The target is dynein light chain Tctex-type 1.

Target sequence: MEDFQASEETAFVVDEVSNIVKEAIESAIGGNAYQHSKVNQWTTNVVEQTLSQLTKLGKPFKYIVTCVIMQKNGAGLHTASSCFWDSSTDGSCTVRWENKTMYCIVSAFGLSI

Starting minibinder sequence: SLREEYERAYERLKSILPGLDERTREMFEELLEFSREMVENDPESAVAFLRQLYEVGKRLVARLAKRRSQ

Here is the predicted structure of the unmutated complex.
Amino acid sequence: MEDFQASEETAFVVDEVSNIVKEAIESAIGGNAYQHSKVNQWTTNVVEQTLSQLTKLGKPFKYIVTCVIMQKNGAGLHTASSCFWDSSTDGSCTVRWENKTMYCIVSAFGLSI
Amino acid sequence: SLREEYERAYERLKSILPGLDERTREMFEELLEFSREMVENDPESAVAFLRQLYEVGKRLVARLAKRRSQ
């Protein structure tokens, strides 16, 4: 039980990861309408920024990040996240982001080293 | 065809889901269902997405199996 504080410093904290992902998406594609020619560049930017910021947390994780951007046919701006812990120290987080013209789905997996 | 590649990728990913923990499996199932919308709009991206998820899922299944054997 005396590992609670060390566990929290080394734990996959879902709110922390979710915010990093949301920031990376907004930074890379916020304010843009869908452009097919930009999708590969945008996807790379989201993944690289997410990985960079997760690494800066200094926690003992190996991270896997996936990102997909897809055109949509209208609708409003919306952000939702679905974050999971398993029973070990590993964790995962999926963020569904959207604006008027596109969706962006990012999943981050933290594998405890 | 891309649709046939999609269906193969879908079934291949679905086949490894039982090896995941319940919460991770639920997340992958949601992503699989989302891919049904992807394939209608951009089948090439849908195939790539599922193939990437398959590689991640295999690593997670192997990792979980290793931990359970310890």

All structures and binding outcomes here are computed predictions, with no measured affinities behind them.

The first candidate, Asn41→Gln + Val56→Ala, is predicted to bind better than the starting design. In the binder's second helix, Asn41 only grazes target Met70 and Gln71. The longer glutamine reaches a target loop, lying against Ala75 and Leu77, hydrogen-bonding to the backbone of Gly76 and making a backbone hydrogen bond with Asn73. In the binder's third helix, the smaller Ala56 gives up target Ile64 but keeps Phe109. The binder shifts, and its Phe34 meets target Leu77. The loop contacts are a plausible source of the gain, although the mutations are not tested separately. Both are carried forward in the running best.

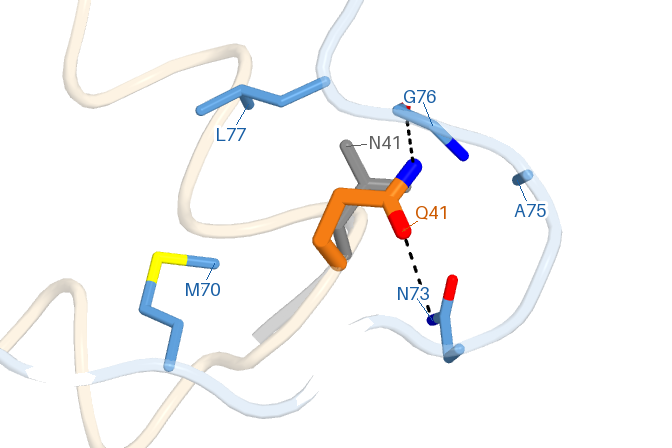
Asn41→Gln near target Met70, Asn73, Gly76 and Leu77, with the old binder laid onto the new pose, the old side chain gray, the new one orange and target residues blue. Only one of the repeated predictions is pictured each time, with dashes for its possible hydrogen bonds; the text counts only contacts that most of the models share.

With Phe28→Met, predicted binding is essentially unchanged. Either side chain at this second-helix position rests against target Phe109. Methionine is flexible and nonpolar, so the result suggests that the contact needs hydrophobic bulk more than an aromatic ring. The running best keeps Phe28.

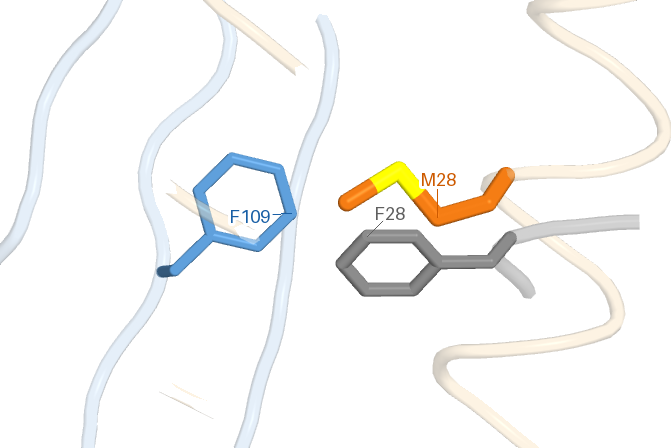
Phe28→Met beside target Phe109.

Asp42→Glu underperforms in silico. Asp42, in the loop between the binder's second and third helices, lies against target Met70. Glutamate carries the same charge one methylene farther out and hydrogen-bonds to target Tyr34 instead. The pose moves, and binder Gln41 loses its hydrogen bonds to target Asn73 and Gly76. The new bond apparently does not repay the disturbance next door, and Asp42 stays.

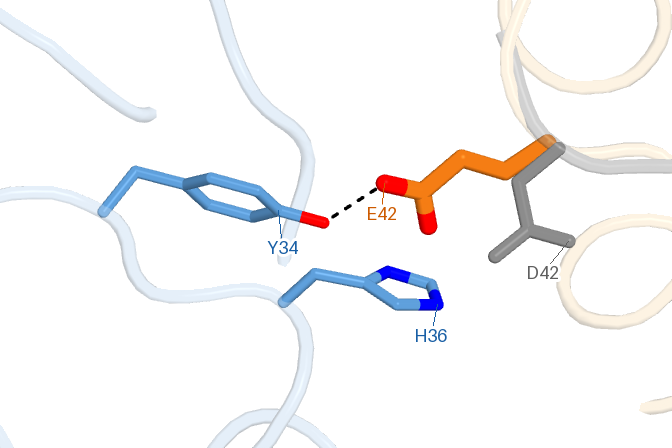
Asp42→Glu with target Tyr34 and His36, the old binder superimposed on the new pose.

Met27→Glu + Glu30→Ile, both in the second helix, sends computed binding down. Met27 fits against target Trp85, Ser92 and Phe109. Its replacement touches target Phe84 and hydrogen-bonds to Ser92 and Thr94, while position 30 goes from brushing target Cys83 to having no lasting partner. A carboxylate is costly to take out of water, and the new bonds may not compensate in such aromatic surroundings. The isoleucine could also contribute, and neither mutation is kept.

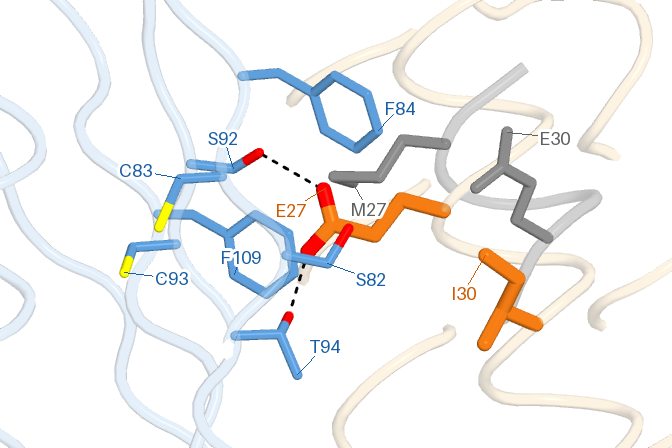
Met27→Glu + Glu30→Ile near target Cys83, Phe84, Ser92, Thr94 and Phe109.

Phe49→Ile is computed to be unfavorable. Both side chains reach target Val68 from the third helix, but with isoleucine the binder settles differently. Its Met27 leaves target Ser92, and its Gln41 loses the bonds to target Asn73 and Gly76. The larger ring may help hold the binder in the orientation those contacts need, so hydrophobic character alone seems insufficient. Phe49 is retained.

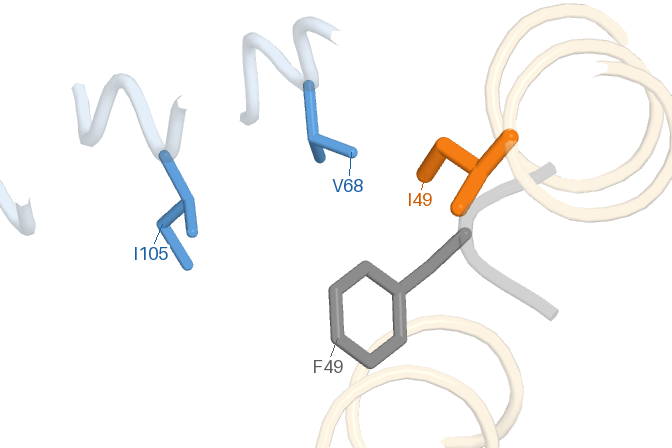
Phe49→Ile with target Val68 and Ile105.

Phe28→His + Glu30→Ile is predicted to bind far worse. In the running best, Phe28 meets target Phe109 and Glu30 lies just at the edge of target Cys83. The candidate cannot be placed reliably, so its contacts are unknown. Since methionine is tolerated at position 28, histidine may be too polar there, but its effect cannot be separated from that of Ile30. Both mutations are dropped.

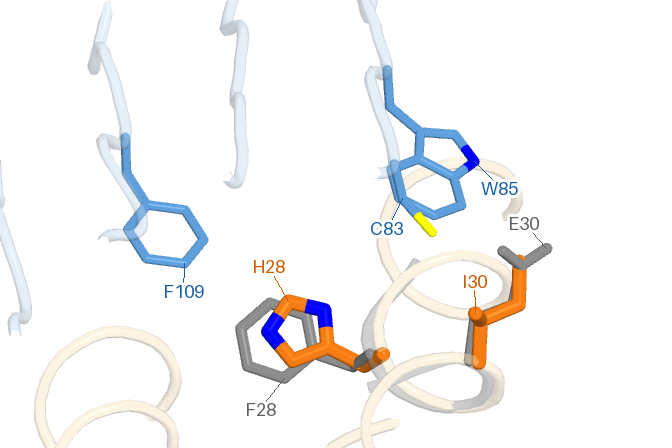
Phe28→His + Glu30→Ile laid onto the earlier design's pose, near target Cys83, Trp85 and Phe109.

For Gln52→His + Ala56→Glu, predicted binding is much weaker. Gln52 in the third helix lies along target Thr66 and hydrogen-bonds to the backbone of Cys67, while binder Ala56, one turn on, faces target Phe109. No dependable arrangement emerges for the candidate. Histidine may fail to reproduce the amide's hydrogen bond, and glutamate would bring bulk and charge to a nonpolar contact. Either could account for the loss, and the running best stands.

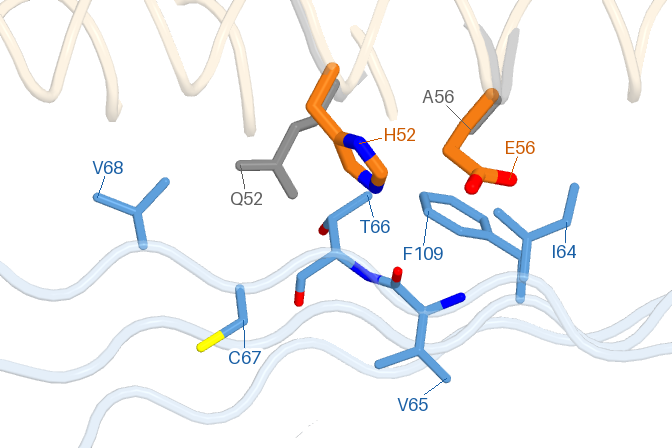
Gln52→His + Ala56→Glu superimposed on the earlier design's pose, with target Ile64, Thr66, Cys67 and Phe109.

Met27→Gln + Leu60→Asp underperforms by a wide margin in silico. It replaces two hydrophobic side chains, Met27 against target Trp85, Ser92 and Phe109, and the third helix's Leu60 against target Leu111. Where the altered binder sits is uncertain. Both replacements interact well with water and would probably gain little by covering this largely nonpolar surface. Their separate costs are unknown, and neither is adopted.

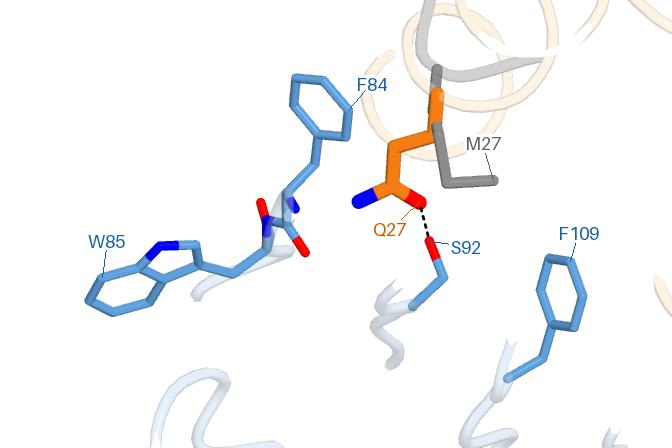
Met27→Gln among target Phe84, Trp85, Ser92 and Phe109.

With Phe34→Arg + Ala56→Val, computed binding goes down sharply. Phe34, in the second helix, nestles among target Leu77, Ala80, Arg96 and Ile105, and binder Ala56 touches target Phe109. The new contacts cannot be assigned with confidence. Valine at 56 is compatible with an interface in the starting design, so arginine is the likelier cause: it would put a positive charge among nonpolar groups and near another arginine. The candidate is set aside.

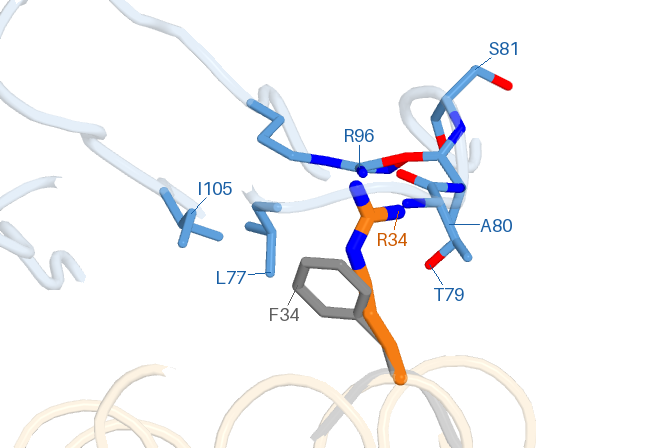
Phe34→Arg laid onto the earlier design's pose, with target Leu77, Ala80, Arg96 and Ile105.

Glu30→Tyr is predicted to bind worse. Where glutamate only skims target Cys83, tyrosine hydrogen-bonds to target Arg96. The binder moves, however, parting its Phe34 from target Leu77 and breaking the bonds from its Gln41 to target Asn73 and Gly76. As with Asp42→Glu, a new hydrogen bond seems to come at the expense of a better overall fit. Glu30 stays.

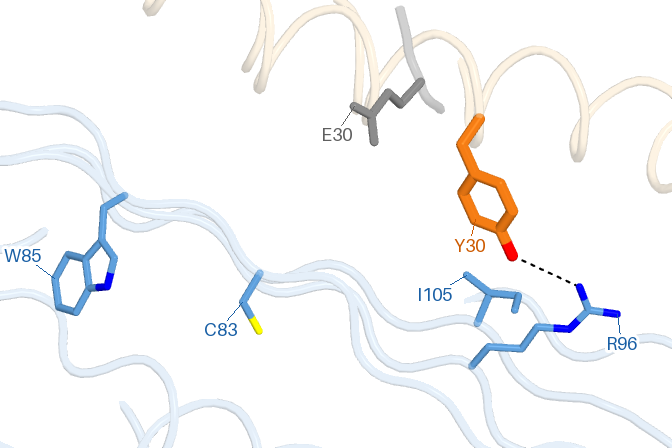
Glu30→Tyr near target Cys83, Trp85, Arg96 and Ile105.

The pair Glu26→Asn + Gln52→Glu is computed to be unfavorable. Glu26 in the second helix has no regular partner on the target, whereas Gln52 meets target Thr66 and the backbone of Cys67. The candidate's placement is too uncertain to show what replaces these contacts. Glutamate has nearly the shape of glutamine but its charged side chain cannot donate a hydrogen bond, which could matter beside a strand's backbone. An effect of Asn26 is not excluded, and neither mutation is kept.

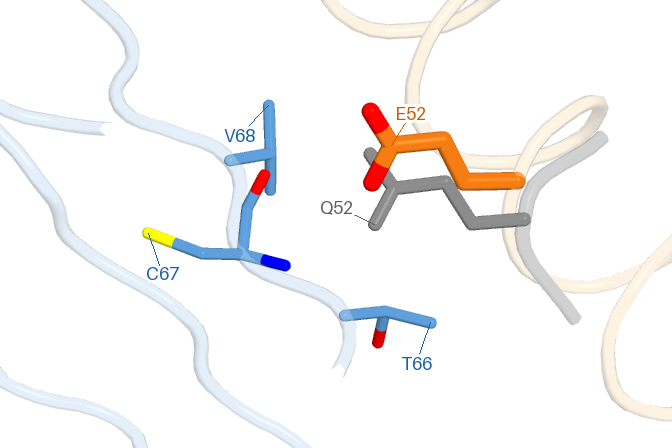
Gln52→Glu alongside target Thr66, Cys67 and Val68.

After Arg63→Met + Arg67→Gln, predicted binding is weaker. Both arginines, near the end of the third helix, form salt bridges with target Asp90 and hydrogen bonds to the backbone of Ser112. Met63 keeps contact with target Leu111 and adds Lys62, and binder Gln67 preserves its bond to target Ser112, but both salt bridges disappear. Leaving the aspartate without a positive partner is a likely explanation. The running best keeps both arginines.

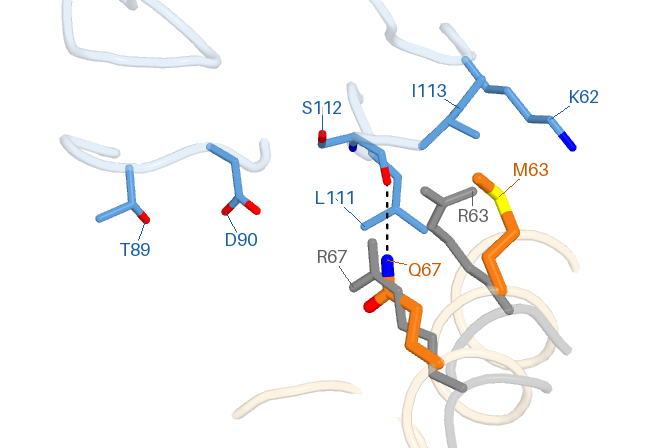
Arg63→Met + Arg67→Gln near target Lys62, Asp90, Leu111 and Ser112.

Glu37→Asn + Gln41→Met underperforms in silico. Position 37, in the second helix, makes only glancing contact with the target loop around Leu77 before and after. Met41 lies against target Met70, Asn73, Leu77 and Tyr103 and retains the backbone bond to Asn73, but the bond to Gly76 is gone. This suggests that the glutamine amide is worth more than extra packing, although shortening and neutralizing residue 37 may also count. The pair is discarded.

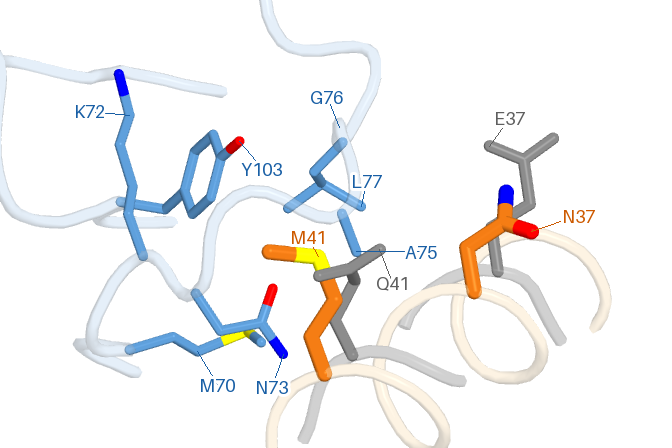
Glu37→Asn + Gln41→Met with target Met70, Asn73, Gly76, Leu77 and Tyr103.

Thr24→Phe is predicted to bind far better. Threonine, near the start of the second helix, makes no sustained contact, whereas the phenyl ring reaches target Phe84, Asp90 and Phe109. It probably fills unused space and shields aromatic surface from water. Binder Met27 trades target Phe109 for Phe84, and binder Glu37 gains a hydrogen bond to target His78. The gain comes even though binder Asp21 now lies near the like charge of target Asp90 and binder Arg63 loses its bond to target Ser112. Phe24 joins the running best.

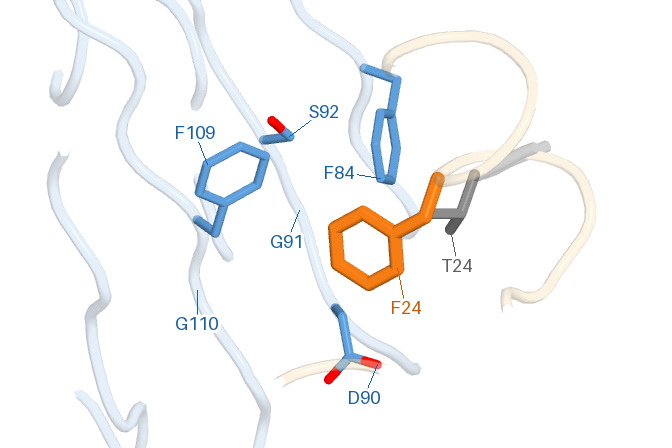
Thr24→Phe with target Phe84, Asp90, Ser92 and Phe109.

Arg59→Phe + Leu60→Gln is computed to be strongly unfavorable. At position 59 in the third helix, phenylalanine keeps the contact with target Ile64 and adds Lys62 and Leu111. Binder Leu60, which now spans target Ile64, Phe109 and Leu111, gives way to a glutamine that hydrogen-bonds to target Asp90 instead. Binder Arg67 loses its salt bridge to that aspartate, and binder Phe24 loses target Phe84. Both candidates with a polar residue at 60 fare much worse, which points to the leucine without isolating it. Neither mutation is carried forward.

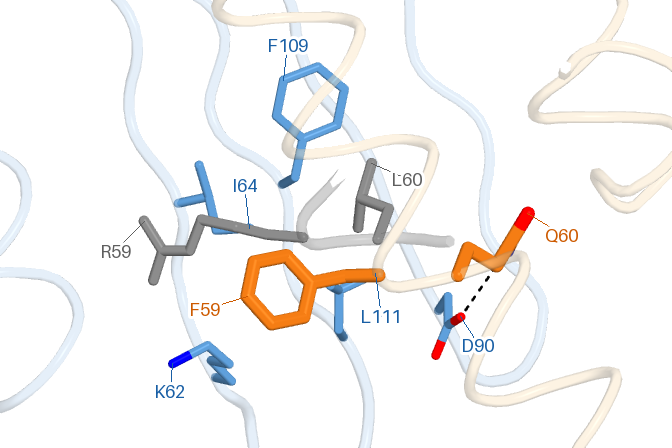
Arg59→Phe + Leu60→Gln near target Lys62, Ile64, Asp90, Phe109 and Leu111.

With Ser45→Ala + Arg63→His, computed binding goes up. Ser45, early in the third helix, only brushes target Val68, Ile69 and Met70, while alanine sits against Met70. Removing a hydroxyl plausibly suits this nonpolar patch, and alanine also favors a helix. Binder Arg63 by now contacts only target Leu111, as histidine does, so no salt bridge is sacrificed. Binder Met27 regains target Phe109, and binder Glu37 bonds to the backbone of target Thr79. The credit cannot be divided, and both mutations are kept.

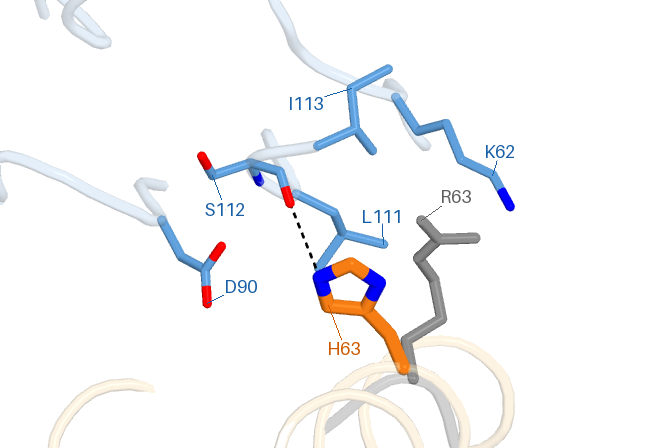
Arg63→His with target Lys62, Asp90, Leu111 and Ser112.

The best design overall carries Thr24→Phe + Asn41→Gln + Ser45→Ala + Val56→Ala + Arg63→His. It is predicted to bind far better than the starting design, and its interface is modelled with confidence.

Final minibinder sequence: SLREEYERAYERLKSILPGLDERFREMFEELLEFSREMVEQDPEAAVAFLRQLYEAGKRLVAHLAKRRSQ

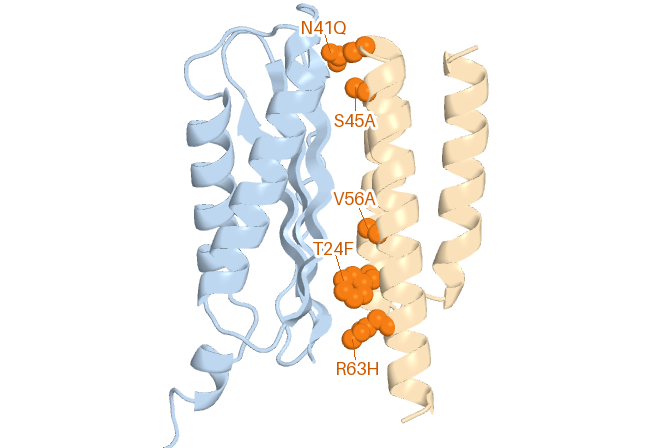
The whole final complex, with the target pale blue, the binder pale orange and the side chains that differ from the start as orange spheres.

Against this target, the predictions favor two helices that cover a largely nonpolar set of strands, with polar contacts at the margins. Target Phe109 is the hub, surrounded by an aromatic ring at binder position 24, methionine at 27, phenylalanine or methionine at 28, a small alanine at 56 and leucine at 60. Further along, they favor binder Phe34 against target Leu77 and Ile105, a ring at 49 over target Val68, and alanine at 45 on target Met70. The preferred polar anchors are glutamine at 41 for the backbone of target Gly76, glutamine at 52 for that of Cys67, glutamate at 37 for target His78 and Thr79, and arginine at 67 for target Asp90. With that arginine present, histidine serves at 63.

The predictions disfavor polar or charged residues at 27, 28, 34, 56 and 60, although that evidence comes from paired mutations. They also argue against shrinking Phe49 to isoleucine, replacing either anchoring glutamine, removing both positive charges near target Asp90, and adding hydrogen bonds at 30 or 42 that cost Gln41 its bonds to the target loop.